Interviewer: The target is the NAD binding domain of a 6-phosphogluconate dehydrogenase family protein from Mycobacteriales.

Target sequence: MCVLGLGLIGGSIMRATAAAGREVFGYNRSVEGAHGARTEGFDASTDLSATLNRAADIEALIVLAVPMPALPNMLAHIRESAPTVR

Starting nanobody: QVQLQESGGGLVAAGGSLRLSCAASGNISRFASVGWYRQAPGKERELVASISRGGSTNYADSVKGRFTISRDNAKNTVYLAMASLKPEDTAVYYCAAARFPILLIGGEYLEVYNYWGQGTQVTVSS

Modelled complex:
Amino acid sequence: MCVLGLGLIGGSIMRATAAAGREVFGYNRSVEGAHGARTEGFDASTDLSATLNRAADIEALIVLAVPMPALPNMLAHIRESAPTVR
Amino acid sequence: QVQLQESGGGLVAAGGSLRLSCAASGNISRFASVGWYRQAPGKERELVASISRGGSTNYADSVKGRFTISRDNAKNTVYLAMASLKPEDTAVYYCAAARFPILLIGGEYLEVYNYWGQGTQVTVSS
Repeated sequence: MCVLGLGLIGGSIMRATAAAGREVFGYNRSVEGAHGARTEGFDASTDLSATLNRAADIEALIVLAVPMPALPNMLAHIRESAPTVR
Repeated sequence: QVQLQESGGGLVAAGGSLRLSCAASGNISRFASVGWYRQAPGKERELVASISRGGSTNYADSVKGRFTISRDNAKNTVYLAMASLKPEDTAVYYCAAARFPILLIGGEYLEVYNYWGQGTQVTVSS
């Protein structure tokens, strides 16, 4: 599972997924949000392109957990993403 | 980069049939969804048909029972079989692919198409 946005809801999804013993990694725009998740022992990045490439490589389900104002920009980034397909 | 190339368009009489092909340069079995869109002059682009990685299909109401989407992973190709064609089906047909399975917080799946072909013209004469 790949969680985009590590606020209250995204962070809770990440914790629940990890507690269920499933692979999870996340993205947050802010360094503070990504660092907070990393301090709790979770795999989190501020690099959206690398995160999307990783999700593509392992065929991960993407969960959109960004705030509503950020959703249009996030969808535009995903739409314009061109990850390799092997 | 993944490239999508449509073929099989052309001029056909009403009631006729065509089969569109979409050849992908990447492995289509790794896309979350592949689909066909169409755009008639002066109209917005609309979904015609899509097929998920799991084989689930979705059709626009206007084409149900007349069009069939299928996928051949060995040939890395998606097909749109169009039967009982009507003048209203006249459009440019685009192949499109969604790379990622996306889930919204409310539990709804979202298709975000990352890759688009250049389009193939289908013209249905009366």

All structures and binding outcomes here are computed predictions, not measurements.

Numbering each chain sequentially, the first step is p.Ile102Met/p.Asn114Leu in the binder's CDR3. Ile102 rests against target Ile62, Leu64 and Ile78, and Asn114 hydrogen-bonds to the backbone of that same Ile78. What happens?

Designer: The predicted loss is large, and the binder cannot be placed reliably. Methionine may fit the hydrophobic patch poorly, and leucine's side chain cannot hydrogen-bond, but the effects are not separable. The starting design remains the parent, the best so far and the base for further replacements.

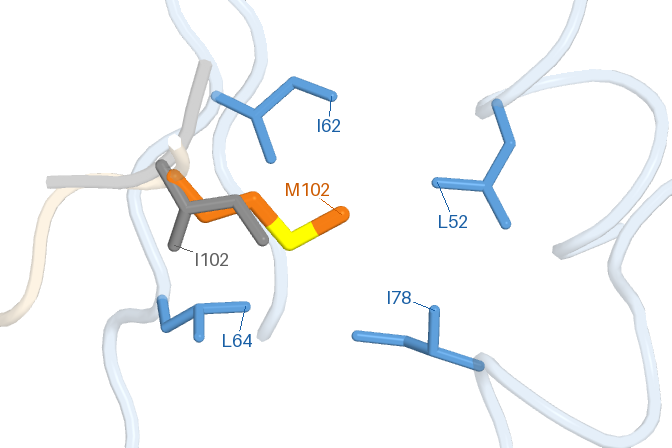
Binder p.Ile102Met, old side chain gray and new orange, with target Leu52, Ile62, Leu64 and Ile78 in blue. The close-ups each come from a single predicted structure, whose polar contacts are dashed; only those that persist from model to model count as bonds in the text.

Interviewer: What about p.Arg99Thr/p.Leu103Ile/p.Tyr115Ile in CDR3? Arg99 touches target Ala56, Pro83 and Val85, bonding to Ala56's backbone. Leu103 meets target Leu61 and pairs backbone to backbone with Ile62 and Leu64. Tyr115 touches target Ala82 and bonds to Pro83's backbone.

Designer: This is predicted to bind better and becomes the parent. Ile103 keeps its pairing and adds target Val63, Thr99 retains only target Pro83, and Ile115 has no stable partner. Binder Phe100 gains target Ala55, while Asn114 gains target Arg79 and moves its hydrogen bonding from Ile78 to Ser81. Beta-branched isoleucine may suit the strand-like pairing, though no single replacement can take the credit.

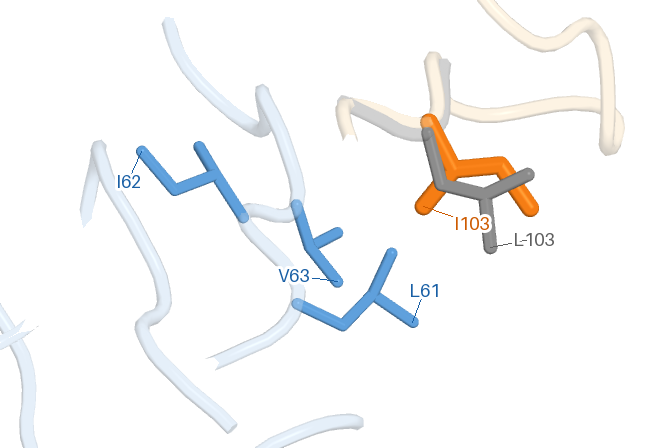
Binder p.Leu103Ile with target Leu61, Ile62 and Val63.

Interviewer: Next is p.Ile103Leu/p.Asn114Gln. Ile103 lies against target Leu61 and Val63, while Asn114 touches target Arg79 and bonds to Ser81. How does it compare?

Designer: The predicted effect is negative, so the parent stays. Leu103 makes the same contacts as isoleucine. Gln114 still bonds to target Ser81, but its backbone partner becomes Ile78, and binder Thr99 loses target Pro83. The longer amide may shift the loop, or leucine may favor the strand less.

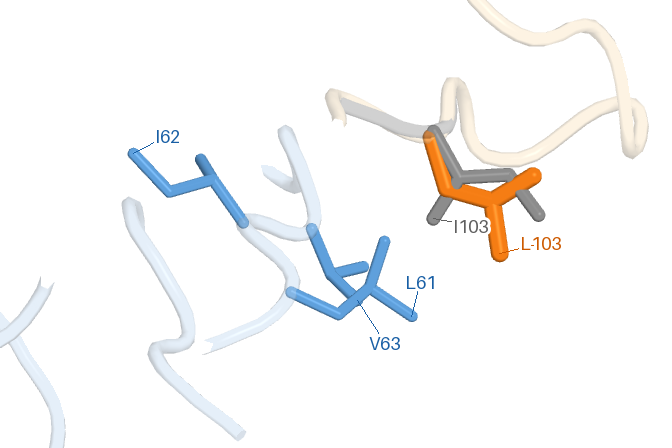
Binder p.Ile103Leu beside target Leu61, Ile62 and Val63.

Interviewer: And p.Arg53Leu/p.Tyr109Trp? Arg53 in CDR2 only grazes target Glu59, as Tyr109 in CDR3 does target Leu61.

Designer: The pair is expected to reduce affinity greatly and is dropped. Leu53 has no lasting contact, Trp109 settles against target Leu61, and binder Phe100 loses target Ala55. Removing a positive charge near a glutamate may matter, but the contacts do not explain so large a change.

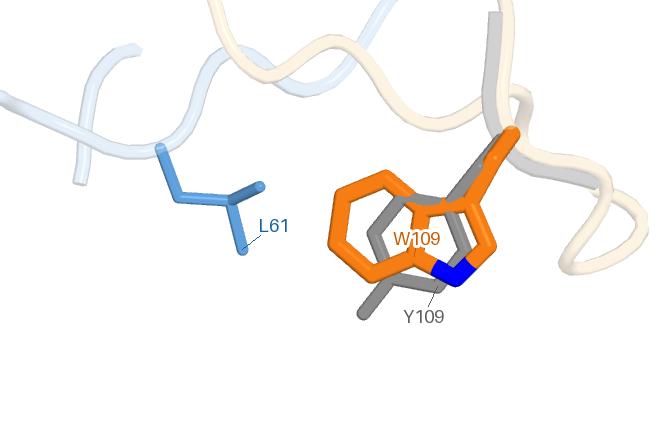
Binder p.Tyr109Trp with target Leu61.

Interviewer: Take p.Pro101Arg/p.Ile103Val/p.Ile105Thr in CDR3. Pro101 touches target Leu61 and pairs with Ile62's backbone, Ile103 covers target Leu61 and Val63, and Ile105 meets target Ile9 and Ala65.

Designer: That gives a predicted loss, leaving the parent in place. All three positions keep their partners, but binder Phe100 loses target Ala55 and Asn114 loses a bond to target Ser81. Giving up proline's rigidity or some of the bulk at 103 could loosen the loop, though the cause is unresolved.

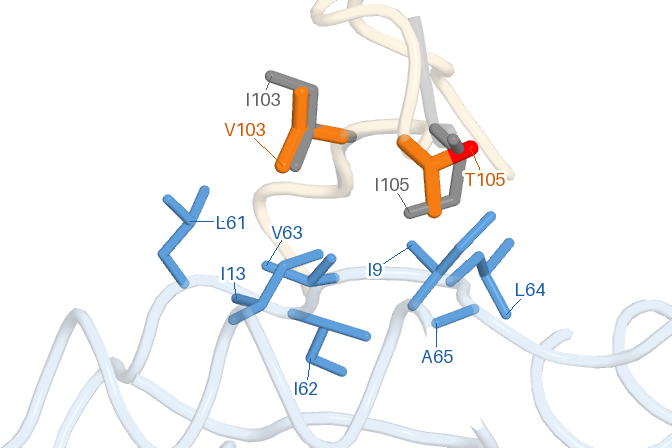
Binder p.Ile103Val/p.Ile105Thr with target Ile9, Ile13 and Leu61 through Ala65.

Interviewer: How about p.Asn27Met/p.Ile102Val/p.Val112Thr? Asn27 in CDR1 brushes target Val85 and Arg86. In CDR3, Ile102 contacts target Ile62, Leu64 and Ile78, and Val112 contacts target Ile78 and Arg79.

Designer: It is predicted to bind worse and is not kept. Met27 makes no consistent contact, Val102 no longer reaches target Ile78, and Thr112 loses target Arg79, although binder Thr99 gains target Ala56. A shorter side chain at 102 and a more polar one at 112 probably cover the target helix less well.

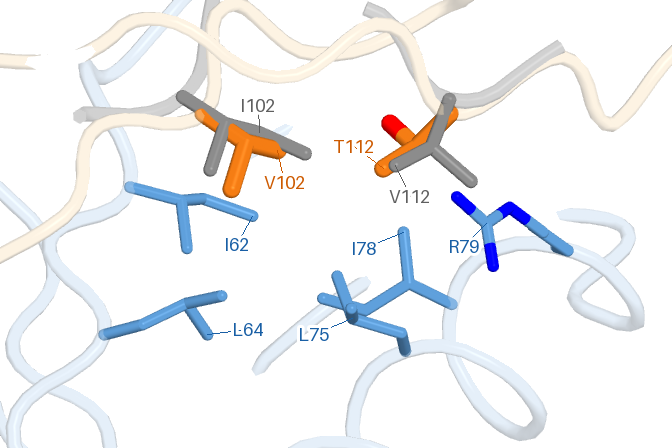
Binder p.Ile102Val/p.Val112Thr with target Ile62, Leu64, Leu75, Ile78 and Arg79.

Interviewer: The next step is p.Phe100Leu/p.Pro101Leu/p.Tyr113Phe in CDR3. Phe100 sits among target Leu52, Ala55, Ala56, Ile62, Ile78 and Pro83. Pro101 lies along target Leu61 and Ile62, and Tyr113 skims target Arg79.

Designer: The predicted effect is strongly negative, and the parent stands. No dependable bound arrangement emerges, so new contacts are unknown. Leucine may underfill the pocket around position 100, while losing proline may relax the adjoining backbone.

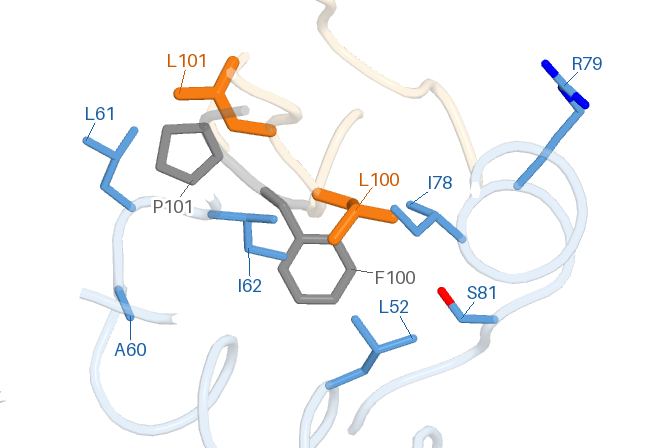
Binder p.Phe100Leu/p.Pro101Leu laid onto the parent's pose, with target residues including Leu52, Leu61, Ile62 and Ile78.

Interviewer: What does p.Arg30Lys/p.Asn114Thr do? Arg30 in CDR1 forms a salt bridge with target Glu59, touches Val85, and bonds to the backbones of Ala56, Asp57 and Arg86. Binder Asn114 engages target Arg79 and Ser81.

Designer: It is expected to reduce affinity, so the parent is retained. Lys30 preserves the salt bridge but loses the bonds to target Ala56 and Asp57. Thr114 touches only target Ile78. Both positions shed hydrogen bonds, and charge alone may not substitute for arginine's several donors.

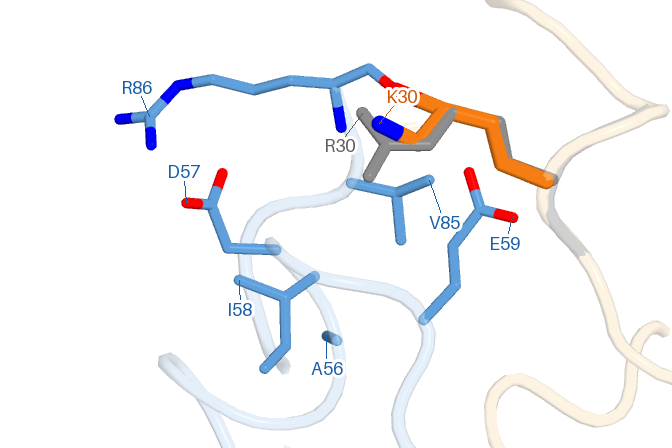
Binder p.Arg30Lys with target Ala56 through Glu59, Val85 and Arg86.

Interviewer: Then p.Phe31Leu/p.Phe100Leu/p.Ile105Arg? Phe31 in CDR1 hardly reaches target Val85, Phe100 occupies the pocket between target Leu52 and Ile78, and Ile105 touches target Ile9 and Ala65.

Designer: A large predicted loss rules this set out. Leu31 now rests on target Val85, but Leu100 loses target Ala55 and Ile78, and Arg105 loses target Ala65. Binder Thr99 trades target Pro83 for Val85, and Asn114 drops a bond to target Ser81. An underfilled pocket and a charge on a nonpolar patch are both plausible causes.

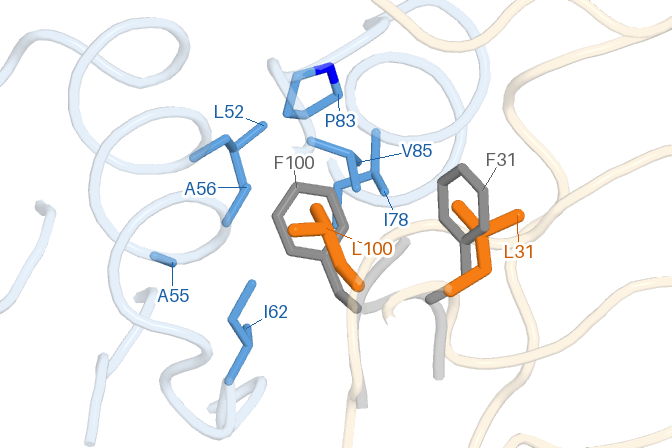
Binder p.Phe31Leu/p.Phe100Leu with target Leu52, Ala55, Ala56, Ile62, Ile78, Pro83 and Val85.

Interviewer: Consider p.Phe100Pro/p.Tyr109His/p.Leu110Pro in CDR3. Phe100 sits in that same pocket, Tyr109 lightly touches target Leu61, and Leu110 leans on target Leu75.

Designer: The variant is predicted to bind far worse and is discarded. Its position on the target is uncertain. Proline cannot fill the space of a phenyl ring, and two new prolines could distort the loop.

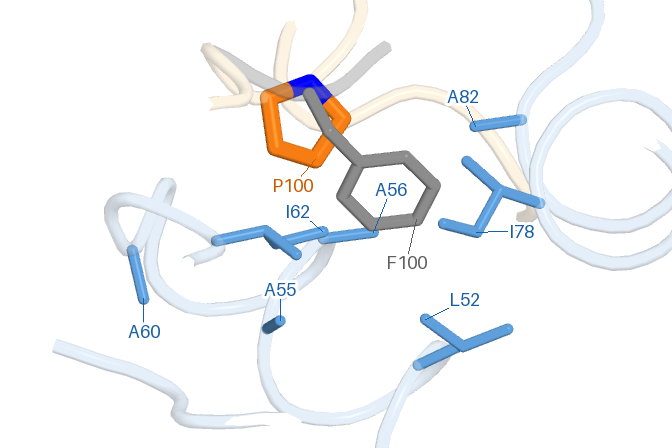
Binder p.Phe100Pro with target residues including Leu52, Ala55, Ala56, Ile62 and Ile78.

Interviewer: What follows from p.Ile103Ser/p.Asn114Phe? Ile103 runs along the target from Leu61 to Leu64, and Asn114 touches target Arg79 while bonding to Ser81.

Designer: Affinity is expected to fall sharply, so the parent holds. There is no trustworthy complex to inspect. Serine presumably gives up hydrophobic cover on the strand, while phenylalanine puts bulk where an amide makes hydrogen bonds.

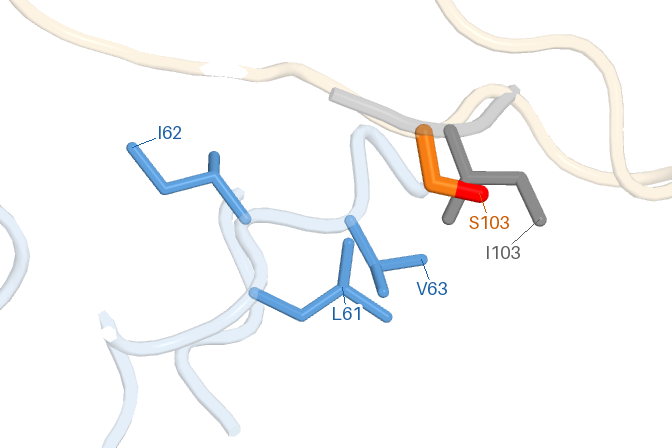
Binder p.Ile103Ser with target Leu61, Ile62 and Val63.

Interviewer: And p.Asn27Gln/p.Tyr113Trp? Asn27 has only glancing contact with target Val85 and Arg86, as Tyr113 has with target Arg79.

Designer: The predicted effect is roughly neutral, and the parent is unchanged. Both new residues remain at the margin with the same partners, while binder Arg30 adds contact with target Arg86. These edge positions seem to tolerate similar chemistry.

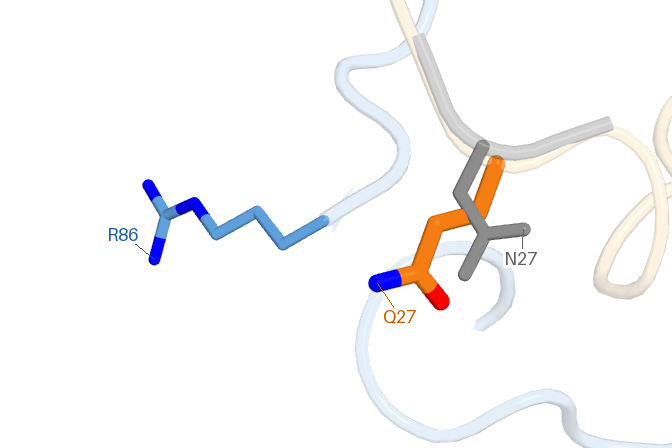
Binder p.Asn27Gln near target Arg86.

Interviewer: Now p.Phe100Trp/p.Ile105Thr. Phe100 contacts target Leu52, Ala55, Ala56, Ile62, Ile78 and Pro83, and Ile105 contacts target Ile9 and Ala65. What is the result?

Designer: A predicted gain makes this the new parent. Trp100 keeps all those partners, adds target Ser81 and hydrogen-bonds to the backbone of target Leu52. Thr105 retains its contacts, while binder Asn114 loses a bond to target Ser81. The indole probably fills the pocket better while supplying a donor that phenylalanine lacks, though its effect is not isolated from threonine's.

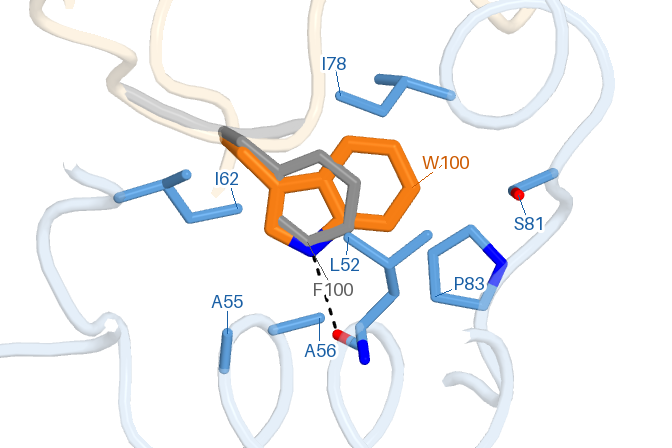
Binder p.Phe100Trp with target Leu52, Ala55, Ala56, Ile62, Ile78, Ser81 and Pro83.

Interviewer: How does p.Pro101Tyr/p.Ile102Phe/p.Leu104Lys fare? Pro101 adjoins target Leu61 and Ile62, Ile102 meets target Ile62, Leu64 and Ile78, and Leu104, also in CDR3, rests on target Leu64.

Designer: It is predicted to bind much worse and is set aside. No convincing placement is found. Aromatic rings may crowd the paired strand, and lysine brings charge to a hydrophobic surface.

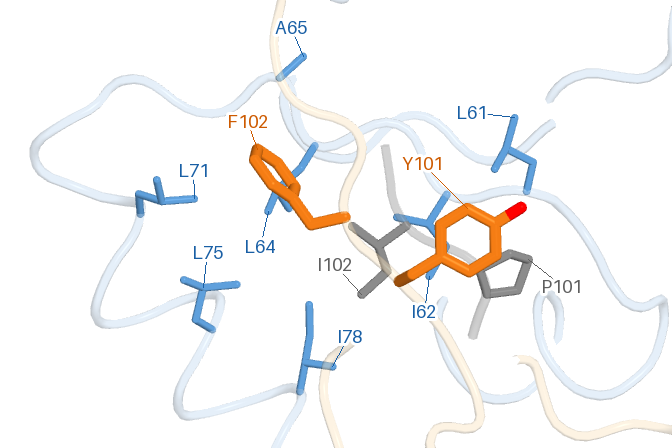
Binder p.Pro101Tyr/p.Ile102Phe laid onto the parent's pose, with target residues including Leu61, Ile62, Leu64 and Ile78.

Interviewer: What about p.Pro101Asp/p.Ile102Val/p.Leu104Phe, replacing the same residues that cover target Leu61, Ile62, Leu64 and Ile78?

Designer: The predicted loss is large, so none carries forward. Asp101 keeps the backbone pairing, Val102 loses target Ile78, and Phe104 adds target Leu71. Binder Arg30 and Thr105 gain target Arg86 and Ile13, respectively. The additions may not offset a carboxylate beside a leucine and the shorter reach at 102.

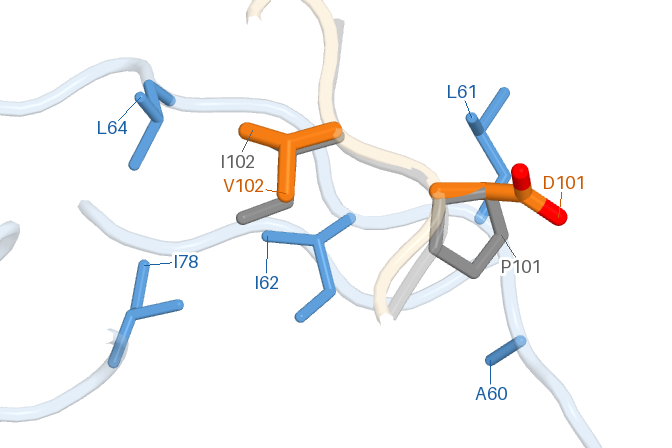
Binder p.Pro101Asp/p.Ile102Val with target Ala60, Leu61, Ile62, Leu64 and Ile78.

Interviewer: Next comes p.Arg30Leu/p.Ile103Ala/p.Val112Thr. Arg30 bridges to target Glu59 and bonds to the Ala56 and Asp57 backbones, near the like-charged Arg86. Ile103 covers target Leu61 and Val63, and Val112 meets target Ile78 and Arg79.

Designer: This is expected to reduce affinity greatly, and the parent remains. The modelled complex is too uncertain to assign contacts. The likely cost is losing a polar anchor together with hydrophobic cover on both strand and helix.

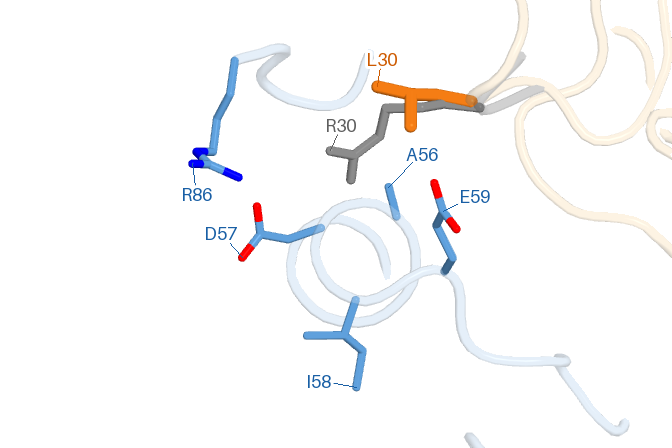
Binder p.Arg30Leu laid onto the parent's pose, with target Ala56 through Glu59 and Arg86.

Interviewer: Which design is best overall?

Designer: The one carrying p.Arg99Thr/p.Phe100Trp/p.Leu103Ile/p.Ile105Thr/p.Tyr115Ile. It is predicted to bind far better than the start, with a confidently modelled interface.

Final sequence: QVQLQESGGGLVAAGGSLRLSCAASGNISRFASVGWYRQAPGKERELVASISRGGSTNYADSVKGRFTISRDNAKNTVYLAMASLKPEDTAVYYCAAATWPIILTGGEYLEVYNIWGQGTQVTVSS

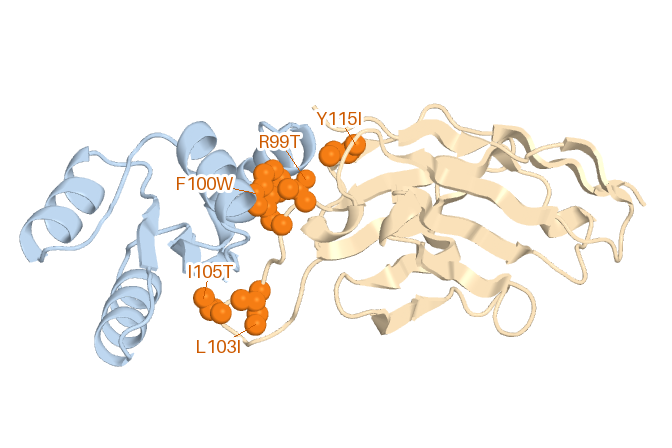
The final complex, target pale blue and binder pale orange, with side chains that differ from the start as orange spheres.

Interviewer: What does this target want from a binder?

Designer: The predictions favor a CDR3 that pairs with the target's strand, through backbone bonds from binder positions 101 and 103 to target Ile62 and Leu64. Because every step combines replacements, individual preferences are inferences.

Binder position 100 suits a large aromatic, with tryptophan also reaching the backbone of target Leu52. The favored run continues with proline at 101, isoleucine at 102 to reach target Ile78, isoleucine at 103 and leucine at 104. Threonine is accommodated at 105, and binder Leu110 and Val112 give nonpolar cover to the helix bearing target Leu75 and Ile78.

Around that core, the predictions favor arginine at 30 for target Glu59 and the nearby backbone, and asparagine at 114 for target Ser81. They weigh against combinations that shrink binder residues 100, 102 or 103, put charges along 101 to 105, crowd the strand with aromatics at 101 and 102, or add prolines to CDR3. Even light contacts call for care, given the large predicted loss when binder Arg53 and Tyr109 are replaced together.